# Designing a minibinder against a DUF4397 domain-containing protein

The target is a bacterial DUF4397 domain-containing protein.

Target sequence: MTITQIKVTKADNELFLIASTARGSSELLHYKSGGNKPVDVTIYPSVILAPGTYSLTMVGVNWGGPSAYEVIVTEDDTDTPYSGGSSSGSVGVDWTQTISINI

Starting binder: ESHYEQLRRIVRRLERGERITHSELRRALVLAALVAEEGRPSRRPFVRRARRVVKREASRRQAKNGPFFAPYFDD

All structures and outcomes here are computed by a structural model, so the effects are plausible predictions that no experiment has verified.

## The threonine patch and the Val91 loop

The first round makes Glu37→Met + Ala70→Arg in the binder, and the predicted effect is strongly negative. Glu37, on helix 2, hydrogen-bonds to the target's Thr96 and Thr98, while methionine only rests against them and Thr57. On helix 4, arginine gives up Ala70's contact with the target's Trp63. Either loss could matter.

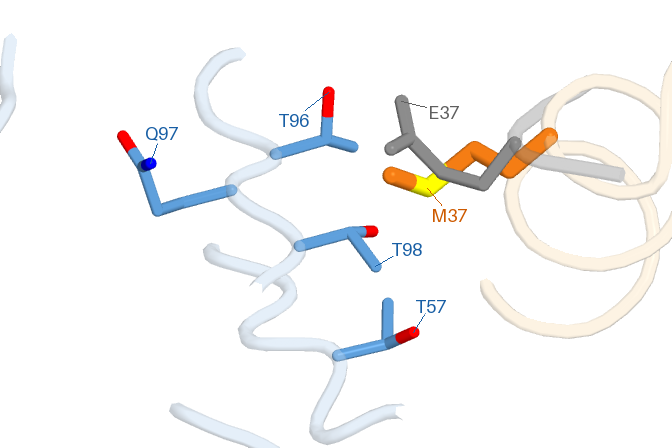
Glu37→Met beside the target's Thr57, Thr96 and Thr98, with the old side chain gray, the new one orange and target residues blue. Here and below, any dashes link polar atoms that lie close in one sampled model; the discussion ignores those that don't recur across predictions.

Next comes Ser59→Glu on helix 3, which ranks higher. Serine only grazes the target's Val91, but the longer glutamate lies against it, probably using its methylene groups. The binder's Lys55 also gains a hydrogen bond to the Val91 backbone, and its Asp74 a salt bridge to the target's Lys32. This design becomes the parent sequence, the base for further replacements.

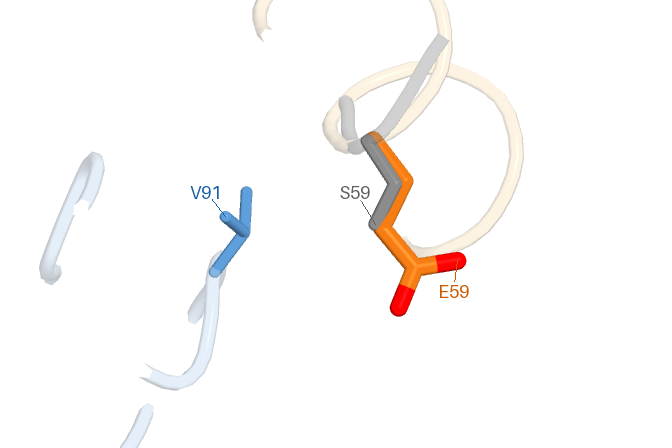
Ser59→Glu next to the target's Val91.

Lys55→Asn + Gln62→Lys + Pro71→Arg comes out behind in the prediction. The shorter Asn55 loses lysine's hydrogen bonds to the target's Ser90 and Val91, and Arg71 abandons proline's contacts with the target's Asn13 and Trp63. Lys62 adds a hydrogen bond to the Trp63 backbone, apparently too little compensation, and the Asp74 salt bridge disappears.

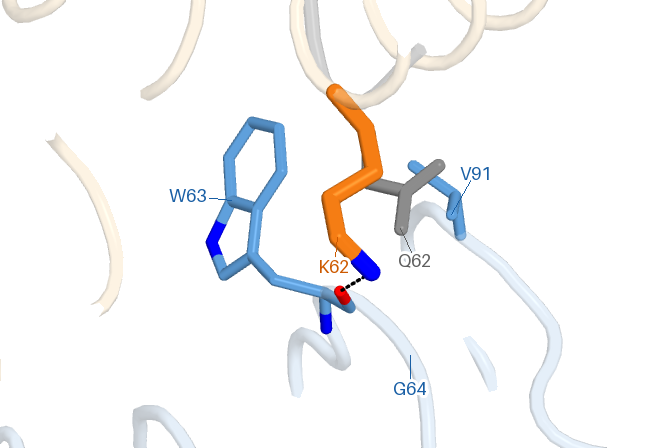
Gln62→Lys with the target's Trp63, Gly64 and Val91.

## The middle of helix 2

With Leu29→Ile, the binder is expected to be much weaker. Leu29 sits against the target's Trp63 and Val93, whereas the isoleucine variant cannot be placed reliably on the target. Branching closer to the backbone may spoil the fit or the helix, though there are no contacts to confirm this.

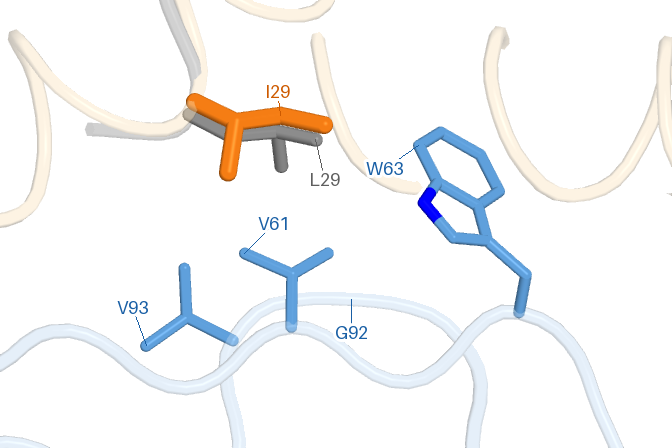
Leu29→Ile near the target's Val61, Trp63, Gly92 and Val93.

Ala33→Thr leaves the ranking about where it was. Threonine keeps alanine's contact with the target's Val59 and adds Thr96, but the binder's Val30 slips off Val59 and its Lys55 lets go of Ser90. Gains and losses seem to cancel, and alanine stays.

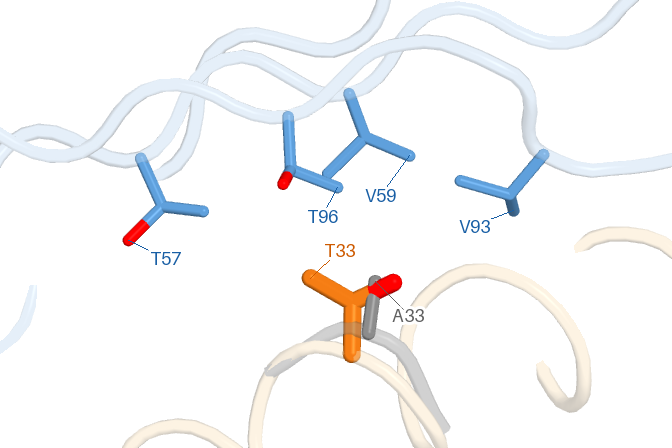
Ala33→Thr among the target's Thr57, Val59, Val93 and Thr96.

## Helix 1 and the surroundings of Trp63

For His3→Phe + Gln62→Val, the predicted effect is positive. On helix 1, histidine's hydrogen bond to the target's Ser25 gives way to a phenyl ring lying against Ser20 and Ser25. Val62 drops glutamine's contact with the target's Trp63 but keeps Val91, a natural nonpolar partner. The credit cannot be divided, and both replacements enter the parent sequence.

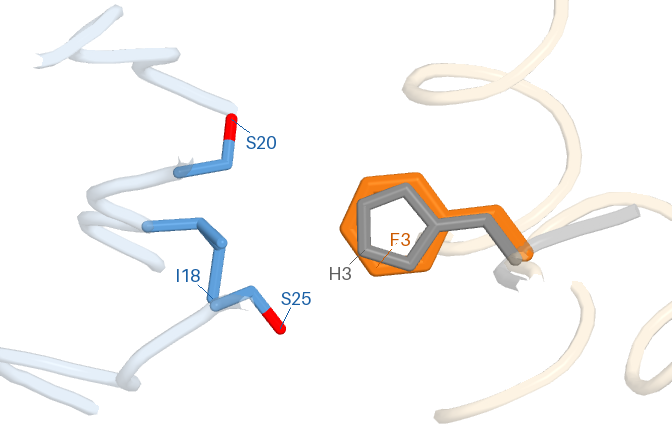
His3→Phe beside the target's Ile18, Ser20 and Ser25.

The following round, Ala58→Val, is expected to reduce affinity sharply. Alanine's methyl group nestles against the target's Trp63, yet the larger valine hardly reaches it. The binder's Glu59 and Val62 also lose the target's Val91, and Lys55 loses Ser90, suggesting that extra bulk pushes helix 3 away.

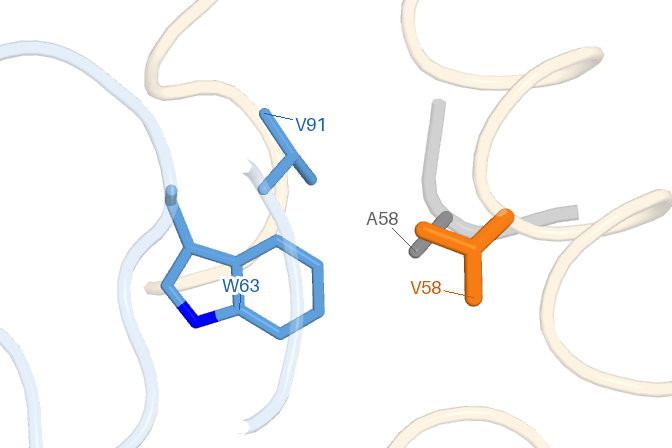
Ala58→Val with the target's Trp63 and Val91.

## Along helix 2 and the Trp63 rim

Glu37→Gln ranks lower. Glutamine has nearly the same shape and still hydrogen-bonds to the target's Thr98, but no longer engages Thr96. A carboxylate, accepting hydrogen bonds through both oxygens, seems better suited to these hydroxyls than an amide.

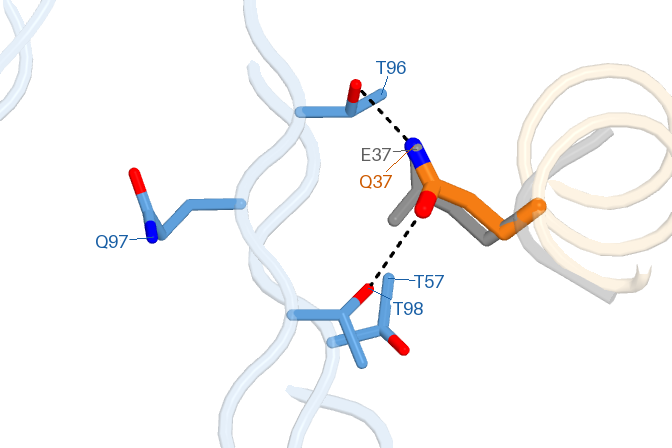
Glu37→Gln facing the target's Thr57, Thr96 and Thr98.

Val30→Ile + Tyr72→Pro makes no clear difference in the prediction. Ile30 retains the target's Phe16 but loses Val59, while proline forfeits tyrosine's contact and hydrogen bond with the target's Gly34. New contacts, including the binder's Phe3 with the target's Ile18, may offset this. Neither replacement is kept.

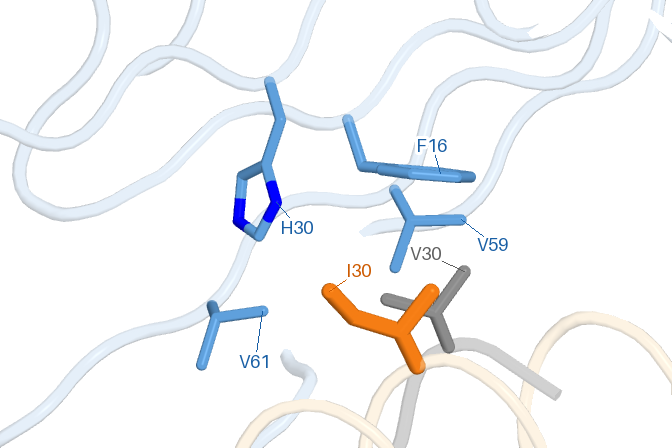
Val30→Ile near the target's Phe16, His30, Val59 and Val61.

Val62→Met + Tyr72→Asn is expected to give a weaker binder. Methionine reaches the target's Trp63 as well as Val91, but Asn72 loses Gly34, and the binder's Lys55 parts from Ser90. Since the previous round removed Tyr72 with no net cost, that loss may not be the whole explanation.

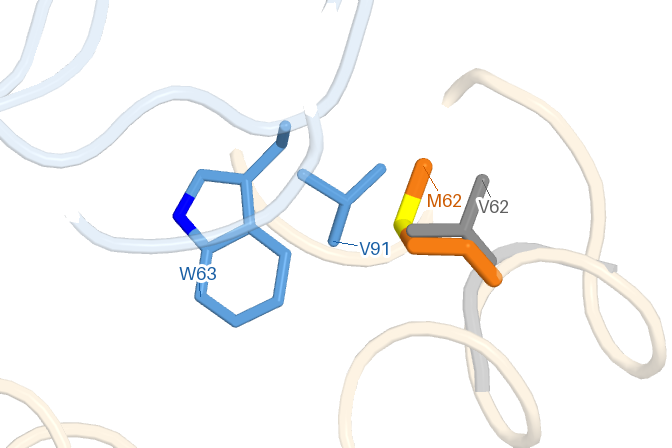
Val62→Met beside the target's Trp63 and Val91.

Leu34→Ile + Ala58→Gly + Glu59→Trp falls far behind in the prediction, with no dependable bound arrangement. In the parent sequence, Leu34 covers the target's Ile18 and Thr57, Ala58 meets Trp63, and Glu59 meets Val91. Glycine removes a methyl group and can loosen a helix, and the other replacements change shape or bulk, but no single cause can be picked out.

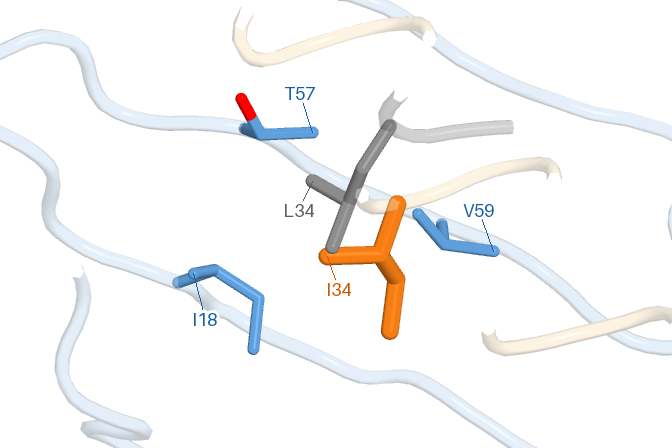
Leu34→Ile with the target's Ile18, Thr57 and Val59.

His22→Ser + Glu37→Leu + Val62→Phe ranks much lower. The small Ser22 loses histidine's contact with the target's Trp63, and Leu37 touches Thr96 but cannot hydrogen-bond through its side chain. Phe62 spreads over the target's Trp63, Gly64 and Val91 without rescuing the design. The result fits the earlier signs that position 37 prefers glutamate.

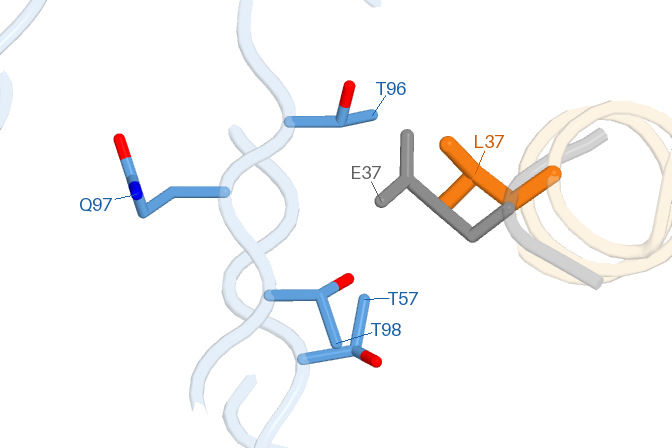
Glu37→Leu facing the target's Thr57, Thr96 and Thr98.

## Helix 4 and the Glu14–Lys32 patch

Gln6→Arg + Leu7→Ala + Pro71→Leu is expected to enhance affinity substantially. Leu71 keeps proline's contacts with the target's Asn13 and Trp63 and extends to Glu14 and Lys32, plausibly along their nonpolar stems. The binder's Val62 and Pro67 also settle against Trp63.

On helix 1, Arg6 merely brushes the target's Ser25, and position 7 has no lasting contact before or after. Leu71 is therefore the likeliest contributor, although it is not tested alone. All three replacements join the parent sequence.

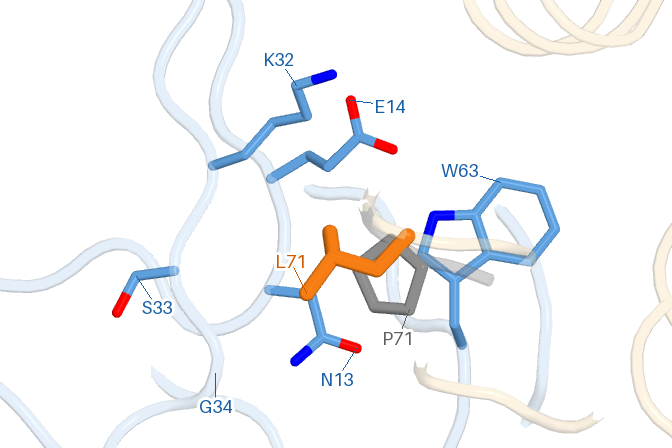
Pro71→Leu among the target's Asn13, Glu14, Lys32 and Trp63.

The predicted effect of Pro67→Asp is strongly negative. Aspartate still touches the target's Trp63 and adds Gly64, so the contacts alone do not explain the drop. Putting a charge beside the indole ring, or losing proline's rigidity in helix 4, may be costly.

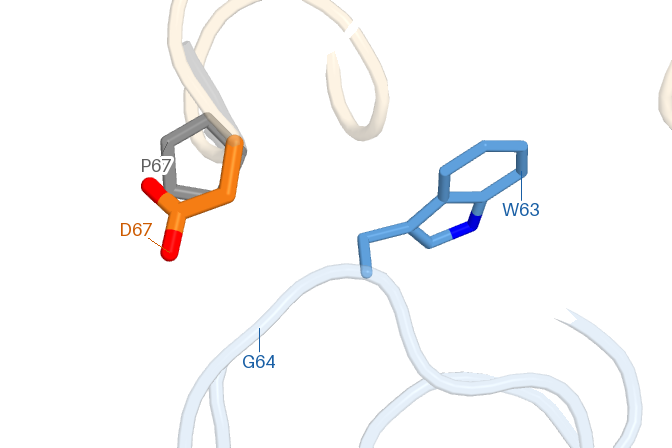
Pro67→Asp next to the target's Trp63 and Gly64.

Arg27→Asn + Asp74→Gln comes out behind in the prediction. Position 27 makes no persistent target contact with either residue. In the binder's tail, neutral Gln74 only skims the target's Lys32, so the loss of aspartate's salt bridge is the more apparent cause.

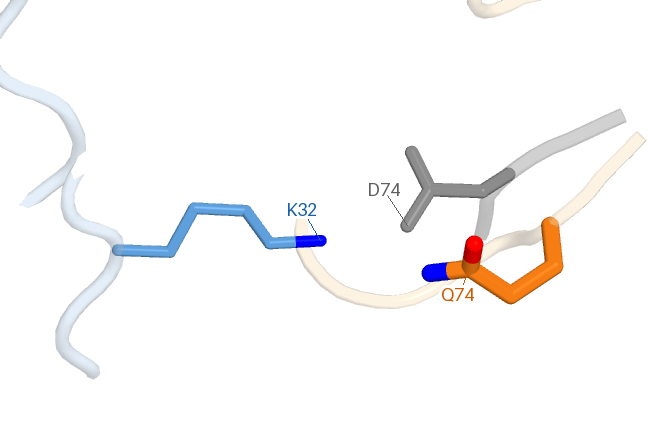
Asp74→Gln near the target's Lys32.

Arg26→His on helix 2 is expected to make a far weaker binder. Arginine forms a salt bridge with the target's Glu14 and lies against Phe16, despite sitting near the positively charged Lys32. Histidine hydrogen-bonds to Glu14 but loses both the salt bridge and Phe16, probably because it is shorter and mostly neutral. The binder's Pro67 also loses the target's Trp63.

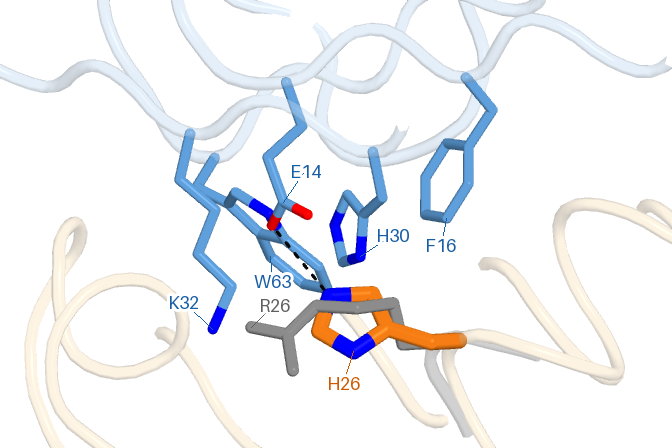
Arg26→His with the target's Glu14, Phe16, Lys32 and Trp63.

## What the target wants from a binder

The best design carries His3→Phe + Gln6→Arg + Leu7→Ala + Ser59→Glu + Gln62→Val + Pro71→Leu. It ranks far above the start, with a confidently predicted interface.

Final binder: ESFYERARRIVRRLERGERITHSELRRALVLAALVAEEGRPSRRPFVRRARRVVKREAERRVAKNGPFFALYFDD

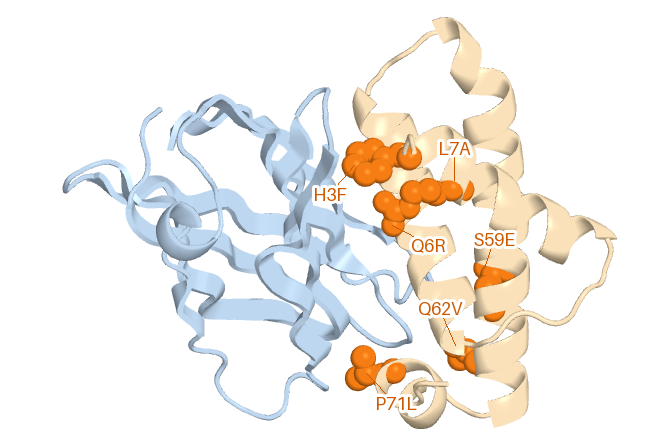
The whole final complex, with the target pale blue, the binder pale orange and side chains that differ from the start as orange spheres.

The predictions favor a closely fitted, mostly nonpolar surround for the target's Trp63, supplied by the binder's His22, Leu29, Ala58, Val62, Pro67, Ala70 and Leu71. Shape appears to matter as much as hydrophobicity: the clearest preferences are leucine at 29, alanine at 58 and proline at 67. The binder's Val30, Ala33 and Leu34 cover the strands around the target's Phe16, Ile18 and Val59, with some tolerance at 30 and 33. Phe3 is favored near the target's Ser20 and Ser25, though it arrives only together with Val62.

Around this core, the predictions favor specific charged side chains on the binder: Arg26 for the target's Glu14, Glu37 for Thr96 and Thr98, Glu59 for Val91 and, less certainly, Lys55 for Ser90 and Asp74 for Lys32. They disfavor neutral substitutes at 26 and 37, isoleucine at 29, added bulk at 58 and aspartate at 67. Larger side chains at 62 appear only in lower-ranking combinations, so touching more of the target does not by itself improve predicted binding.